Study notes: a small helical binder against a GatB/YqeY domain-containing protein

The target is a bacterial GatB/YqeY domain-containing protein.

Target sequence: MSIAETLRKQLTQSLKARDRRTADTIRMIETKVMERRTSKGFSGEVDDALYLEVIAAYKKTLSKAVEEYEAMGERGAEQAEQLRFEADYCAQFLPQPLSEDEVRAAVRAAIEELGASDPKMSGRVVGHVMKAHKGRAEAGLVKRIAGEELG

Starting binder, 82 residues: PSREERLRARRRALERVREFKGNPGLILGLAEDLARIFDGNEEAEAAIVSFYFAVSFGLPRAPRRRRRELLRAMRRAIRELA

Everything below, structures and outcomes alike, is a prediction model's computed view of the interface, not a laboratory measurement.

Claim: the variant carrying E32F and R36S is a better binder than the current lead, which is the starting design. Agree or disagree?

Result: Disagree; it is predicted to bind worse. Both positions lie on the binder's helix 2. In the current lead, Glu32 touches the target's Leu15, Arg18 and Arg20 and forms a salt bridge with Arg20. Arg36 lies against the target's Lys16, and its side chain hydrogen-bonds to that residue's backbone, though it also sits near the like-charged Arg18. The model does not settle on a placement for the variant, so its new contacts cannot be described. Losing the negative charge of Glu32 beside two arginines is a plausible cause, but the two changes are not separated. The starting design stays the current lead.

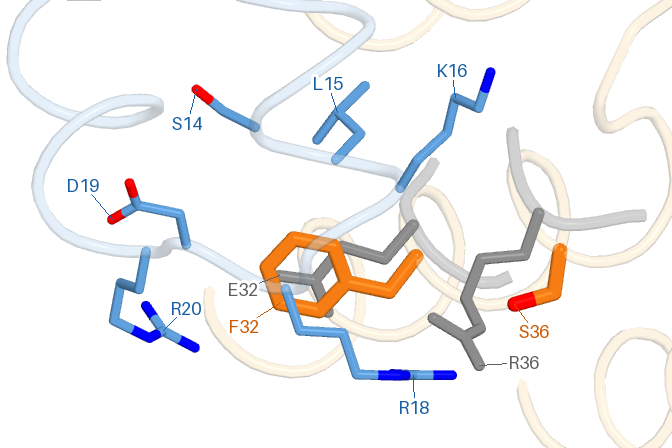
E32F and R36S in close-up, with the old side chains in gray, the new ones in orange and target residues including Leu15, Lys16, Arg18 and Arg20 in blue. The close-ups each come from a single predicted structure, whose polar contacts are dashed; the description keeps to bonds found in a majority of the models.

Is it true, as a study partner thinks, that the variant with S50D and F57M binds the target more poorly than the current lead?

Result: No, it is predicted to bind much more strongly. Both positions are on helix 3. Ser50 has no steady contact with the target, whereas Asp50 forms a salt bridge with the target's Arg8. Phe57 rests on the target's Thr31, Met34 and Glu35, while Met57 only grazes Thr31. Elsewhere, the binder's Glu45 gains contact along the target's Lys16. The new charge pairing at Arg8 probably helps, although this round does not isolate it from the change at 57. Asp50 and Met57 are carried forward.

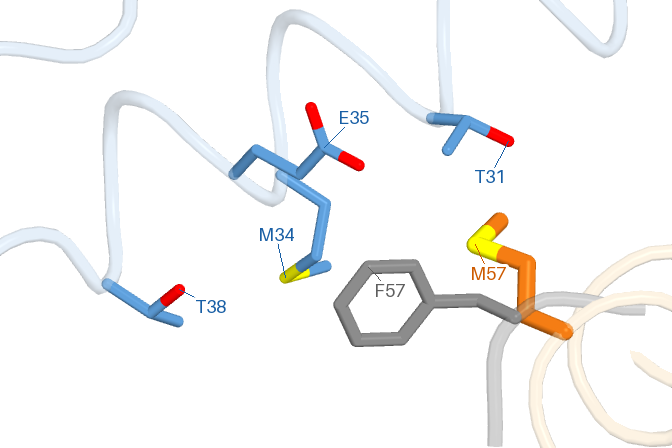
F57M in close-up, with the target's Thr31, Met34, Glu35 and Thr38.

Report the expected binding outcome of L28F together with V49F, relative to the current lead.

Result: Likely impaired, and by a large margin. Leu28, on helix 2, rests on the target's Arg20. Val49, on helix 3, sits against the target's Arg8 and Leu11. The model finds no dependable placement for the variant, so what the two phenylalanines touch is unknown. Phenylalanine is bulkier than either original residue, and one or both sites may lack room for it. Neither change is kept.

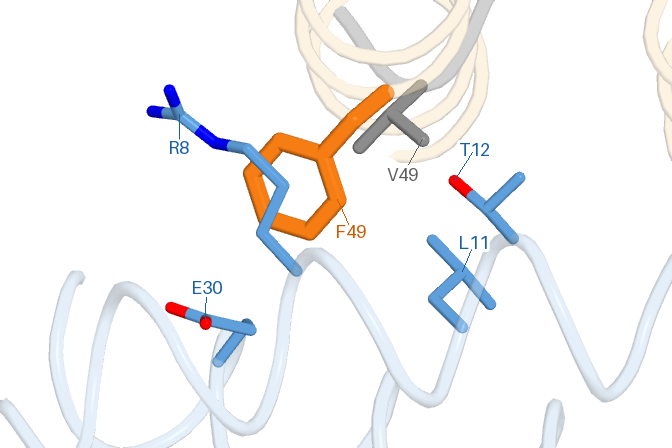
V49F in close-up, with the target's Arg8, Leu11, Thr12 and Glu30.

Does the pair A47R and F53Y leave the target bound more firmly than the current lead does?

Result: Yes, more firmly, according to the prediction. Both changes are on helix 3. Position 47 has no steady target contact as alanine or as arginine. Phe53 touches the target's Leu11, Ile26 and Glu30; Tyr53 keeps Leu11 and Glu30 but gives up Ile26. The binder's Arg36 also loses its contact with the target's Arg18. These contacts do not account for the gain. Tyrosine does keep the aromatic ring while adding a polar group, which may suit a site with both a greasy and a charged neighbor. Arg47 and Tyr53 join the current lead.

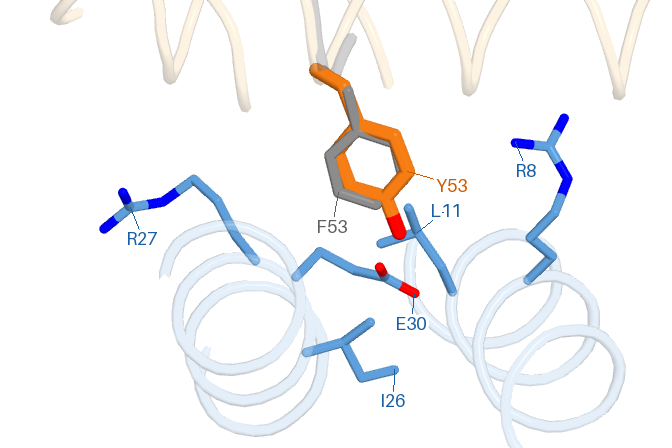
F53Y in close-up, with target residues including Leu11, Ile26 and Glu30.

Claim: with R36Q and P63M, the binder improves on the current lead. Agree or disagree?

Result: Agree, it is predicted to bind better. Arg36, on helix 2, lies along the target's Lys16 and near the like-charged Arg18. Gln36 still lies along Lys16, its side chain hydrogen-bonds to the Lys16 backbone, and it adds a hydrogen bond to Arg18. Position 63, on helix 4, has no steady target contact before or after. Ala35 gains contact with Lys16, while Arg47 now sits near the like-charged Arg8. Swapping a positive side chain for a neutral polar one beside Lys16 and Arg18 is a likely source of the gain, though P63M is not tested alone. Gln36 and Met63 are carried forward.

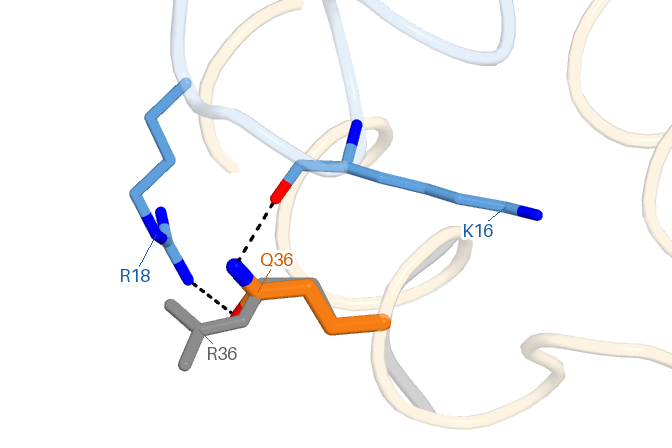
R36Q in close-up, with the target's Lys16 and Arg18.

A study partner expects the variant with E32S and M57L to bind more poorly than the current lead. Is that true?

Result: Yes, the partner is right; binding is predicted to be worse. Glu32 now touches the target's Leu15, Arg18 and Arg20, with salt bridges to both arginines. Ser32 touches only Arg18 and hydrogen-bonds through its side chain to the backbone of Leu15. On helix 3, Leu57 keeps Met57's contacts with the target's Glu30 and Thr31 but loses Met34. Gln36 gains contact with Arg18, and Arg47 is no longer close to Arg8. The loss of two salt bridges is the likeliest reason, with a possible share from position 57. The current lead is unchanged.

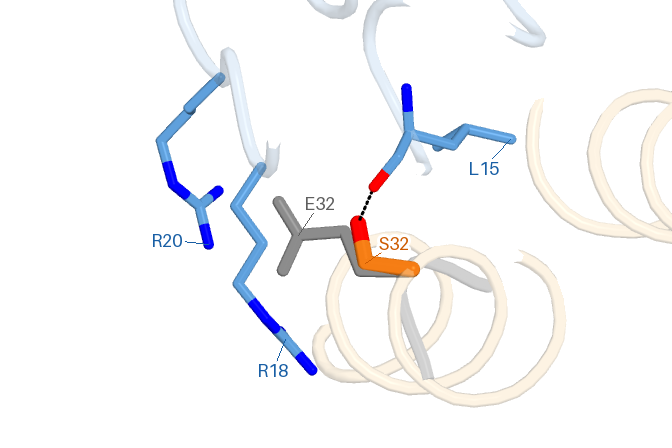
E32S in close-up, with the target's Leu15, Arg18 and Arg20.

Report the expected binding outcome of Y53L and M57F, both on helix 3, relative to the current lead.

Result: Likely impaired, and severely. Leu53 keeps Tyr53's contacts with the target's Leu11 and Glu30 and even adds Arg27. Phe57 keeps only Thr31, losing Glu30 and Met34. Val49 gains contact with the target's Thr12, and Arg47 moves out of reach of Arg8. Such mixed shifts do not explain so large a drop. Leucine lacks tyrosine's ring and polar group, which may matter at position 53. Neither change is kept.

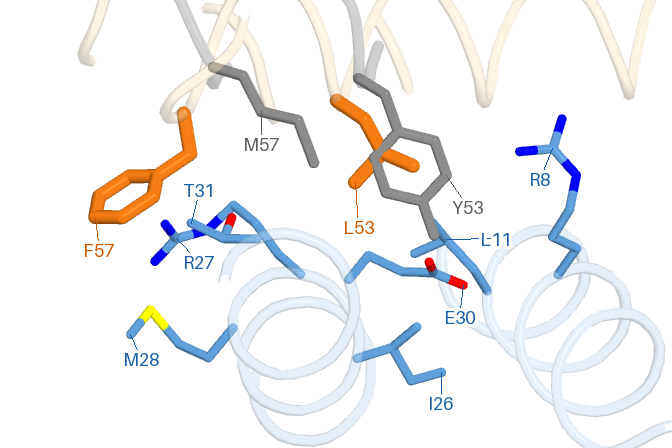
Y53L and M57F in close-up, with target residues including Leu11, Arg27, Glu30 and Thr31.

Is the target held more firmly once A31R and M57E are made to the current lead?

Result: No, much less firmly, by prediction. Ala31, on helix 2, sits against the target's Leu15, and Met57, on helix 3, against Glu30, Thr31 and Met34. No reliable placement emerges for the variant. Both changes put a charged side chain where an uncharged one meets the target, and Glu57 would have the like-charged Glu30 as a neighbor. That could explain the loss, without showing which change costs more. The current lead stands.

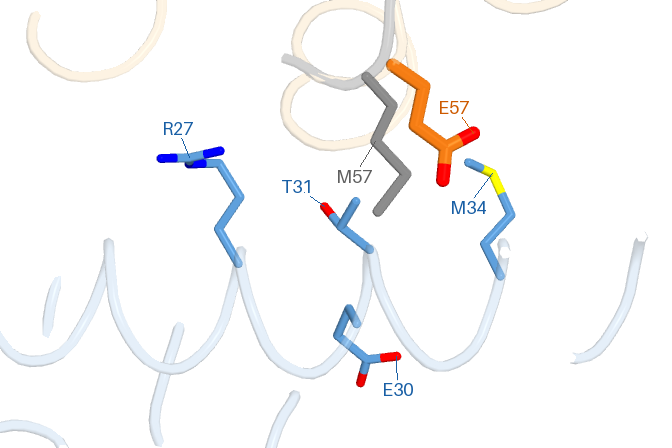
M57E in close-up, the variant laid onto the earlier design's pose, with the target's Arg27, Glu30, Thr31 and Met34.

Claim: A46G and Y53N, both on helix 3, make a better binder than the current lead. Agree or disagree?

Result: Disagree; it is predicted to bind far worse. In the current lead, the backbone of residue 46 hydrogen-bonds to the target's Arg8; with Gly46 only a faint touch remains. Asn53 likewise has just a light brush with Leu11 and Glu30, where Tyr53 sits firmly against both. Arg47 also loses its proximity to Arg8. Asparagine is smaller than tyrosine and has no ring, so it probably covers Leu11 poorly, but the change at 46 may share the blame. Both are dropped.

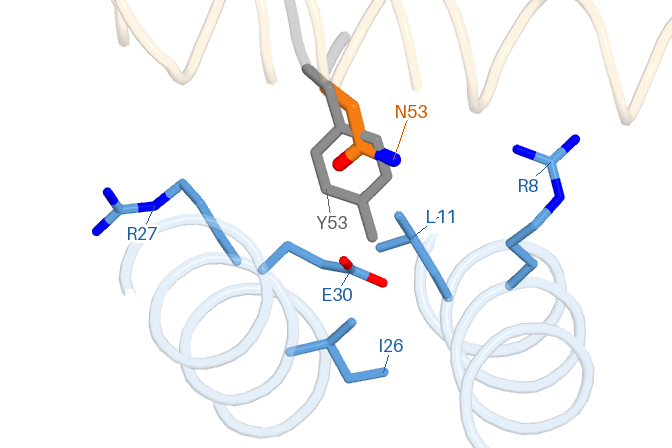
Y53N in close-up, with target residues including Leu11, Ile26 and Glu30.

Is a study partner right that Q36E with M57F binds the target more poorly than the current lead?

Result: Yes, the prediction agrees: binding is worse. Glu36 gains a salt bridge with the target's Arg18 but loses both the hydrogen bond to the Lys16 backbone and the contact along Lys16. Phe57 touches the same Glu30, Thr31 and Met34 that Met57 does. Arg47 no longer sits near Arg8. The new salt bridge may not repay what is lost at Lys16, though an effect of Phe57 cannot be excluded. Gln36 and Met57 remain.

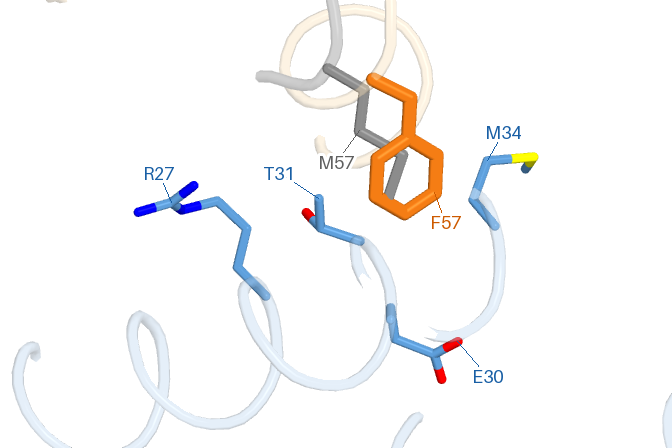
M57F in close-up, with the target's Arg27, Glu30, Thr31 and Met34.

Report the expected binding outcome of I48L and L59M relative to the current lead.

Result: Likely comparable. Ile48, on helix 3, only skims the target's Leu15, and Leu48 has no steady contact at all. Position 59, in a loop, has none before or after. Glu45 loses its contact along the target's Lys16. Both changes swap one nonpolar side chain for another at places that scarcely meet the target, which fits the small effect. They are not carried forward.

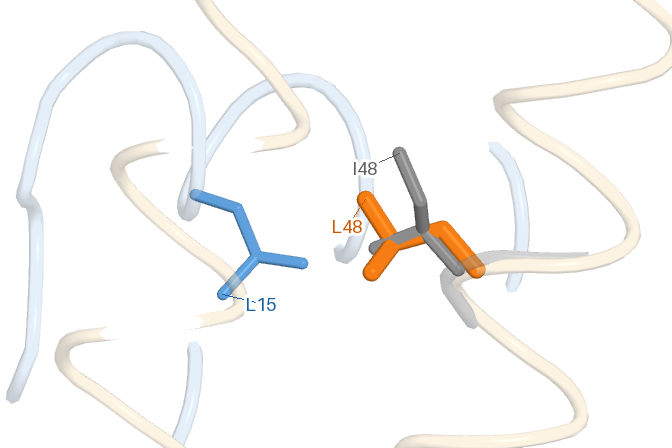
I48L in close-up, with the target's Leu15.

Do A46V and V49I, both on helix 3, leave the target bound more firmly than the current lead does?

Result: No, far less firmly, as modelled. With Val46, the backbone hydrogen bond to the target's Arg8 gives way to a slight touch. Ile49 keeps Val49's contacts with Arg8 and Leu11. Glu45 loses contact along Lys16, and Arg47 no longer sits near Arg8. The lost hydrogen bond at 46 is a reasonable suspect, since it also disappears with Gly46, but in both rounds a second change is present. Ala46 and Val49 stay.

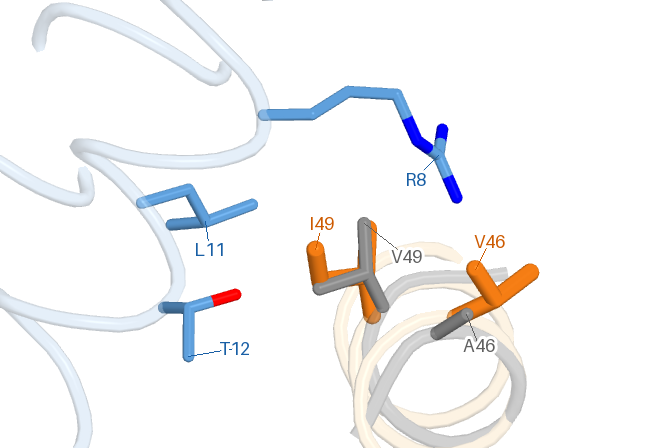
V49I and A46V in close-up, with the target's Arg8, Leu11 and Thr12.

Claim: the variant with Q36D and Y52R is a better binder than the current lead. Agree or disagree?

Result: Disagree; it is predicted to bind far worse. Gln36 makes its hydrogen bonds to the Lys16 backbone and to Arg18, while Tyr52, on helix 3, rests on the target's Leu11 and Arg27. The variant's placement is too uncertain to list new contacts. Arg52 would bring a positive charge toward Arg27 and remove an aromatic ring from Leu11, a likely problem, though Asp36 may add to it. The current lead is unchanged.

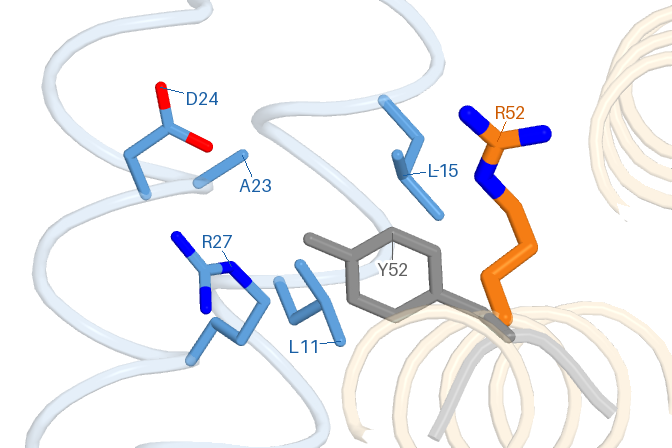
Y52R in close-up, the variant laid onto the earlier design's pose, with target residues including Leu11, Asp24 and Arg27.

A study partner thinks G29E and E32R, both on helix 2, weaken binding relative to the current lead. Is that so?

Result: Yes, and the predicted loss is large. Gly29 lightly meets the target's Arg18 and Arg20; Glu29 has no steady contact. Arg32 still touches Leu15 and Arg18, but it loses Arg20 and both salt bridges, and now sits near Arg18 with the same charge. That charge reversal is the likely main cause, although Glu29 is not tested apart from it. Gly29 and Glu32 stay.

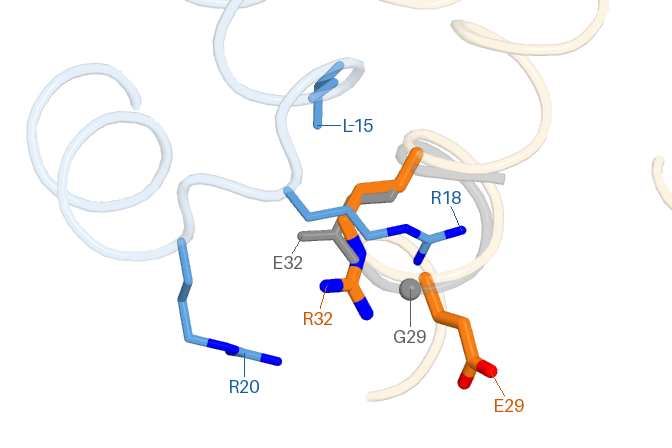
E32R and G29E in close-up, with the target's Leu15, Arg18 and Arg20.

Report the expected binding outcome of G29W and R47D relative to the current lead.

Result: Likely impaired. Trp29 rests on the target's Arg20, a fuller contact than Gly29 has. Asp47 has no steady contact, so the like-charge approach of Arg47 to Arg8 is gone. Met57 loses contact with Met34. On paper the first two shifts look favorable, so the contacts do not really explain the decline. Neither change is kept.

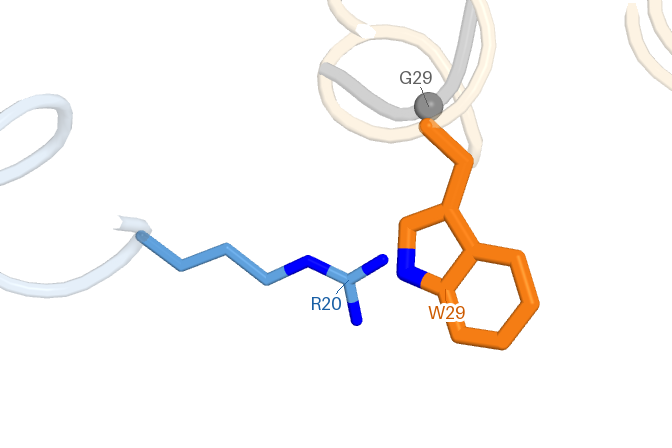
G29W in close-up, with the target's Arg20.

Would E32N and D50L hold the target more firmly than the current lead does?

Result: No, much less firmly, by prediction. Glu32 has salt bridges with the target's Arg18 and Arg20, and Asp50 has one with Arg8. No trustworthy placement is available for the variant. Both changes remove a negative charge that faces arginine, which probably weakens binding, but the share of each is unknown. Glu32 and Asp50 stay.

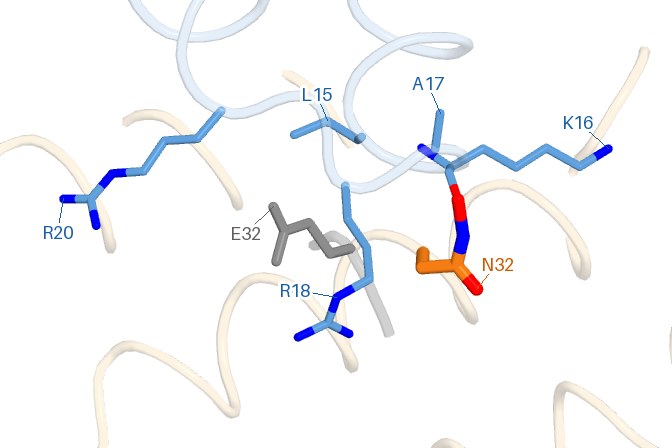
E32N in close-up, with target residues including Leu15, Arg18 and Arg20.

Claim: L28M and A31P, both on helix 2, improve on the current lead. Agree or disagree?

Result: Disagree; it is predicted to bind worse. Met28 only brushes the target's Arg20, where Leu28 rests on it. Pro31 keeps the contact with Leu15. Nearby, Glu32 loses its salt bridge with Arg18 and its close contact with Arg20, and Glu45 loses contact along Lys16. Proline fits poorly within most helices, so it may disturb Glu32 next door, though Met28 could also contribute. Both changes are dropped.

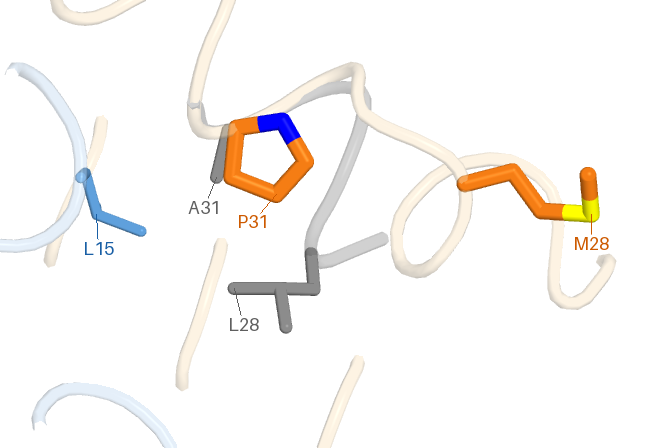
L28M and A31P in close-up, the old binder laid onto the new pose, with the target's Leu15.

Is it true, as a study partner suspects, that I48G and S56T, both on helix 3, give poorer binding than the current lead?

Result: Yes, far poorer, as predicted. Ile48 barely reaches the target's Leu15, and Ser56 rests on Arg27. The variant has no dependable placement, so its contacts stay unknown. Glycine makes helices more flexible, and that may matter more than the slight contact lost at 48; the part played by Thr56 is unclear. The current lead is unchanged.

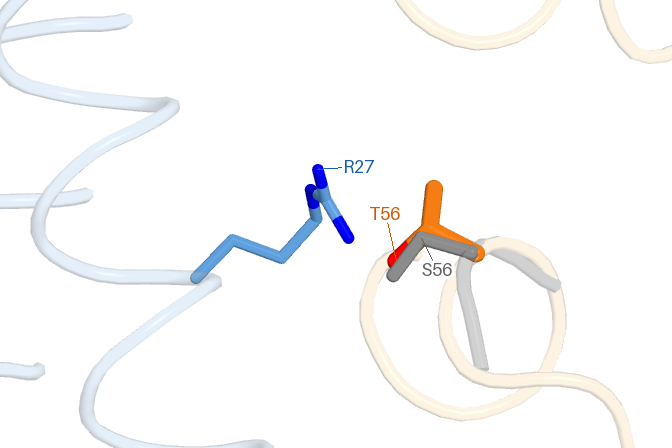
S56T in close-up, with the target's Arg27.

The final design therefore carries S50D, F57M, A47R, F53Y, R36Q and P63M, and is predicted to bind far better than the starting binder.

Final sequence: PSREERLRARRRALERVREFKGNPGLILGLAEDLAQIFDGNEEAEARIVDFYYAVSMGLPRAMRRRRRELLRAMRRAIRELA

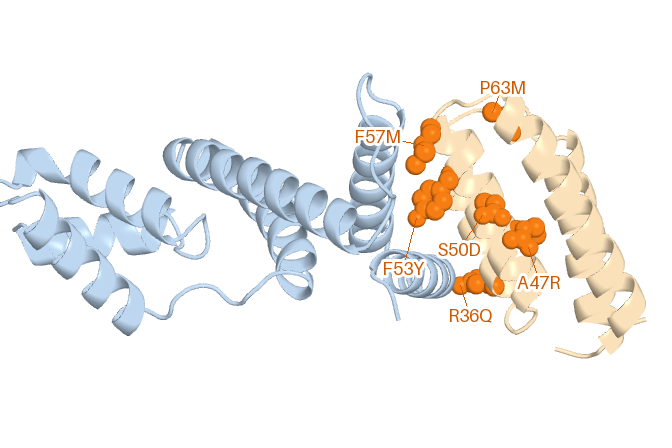
The whole final complex, with the target in pale blue, the binder in pale orange and the side chains that differ from the start as orange spheres.

What does this target want from a binder? Above all, the predictions favor negative charge facing its basic residues. Glu32 pairs with Arg18 and Arg20, and every replacement tried there (Phe, Ser, Arg, Asn) comes with a predicted loss, always alongside another change. Asp50 pairs with Arg8; it arrives in a large gain and leaves in a large loss, again never alone. Asp33, Asp39 and Glu45 make similar pairings with Arg18, Lys16 and Lys16, but are never varied. More acid is not always better: at 36, neutral glutamine is favored over arginine, while the variants with Glu or Asp there fare worse.

Around Leu11, the predictions favor aromatic side chains at 52 and 53, with tyrosine at both, and a compact valine at 49. Ala31 suits the contact with Leu15, and Leu28 the one with Arg20. Met57 covers Glu30, Thr31 and Met34, and its tested replacements bring no gain. Ala46 is best left alone, because its backbone bond to Arg8 disappears with either glycine or valine.

What to avoid, then, is positive charge near Arg18 or Arg27, negative charge near Glu30, extra bulk at 49, and proline or glycine within the contacting helices. Since these changes are tested in pairs, each is a sensible default, not a proven rule.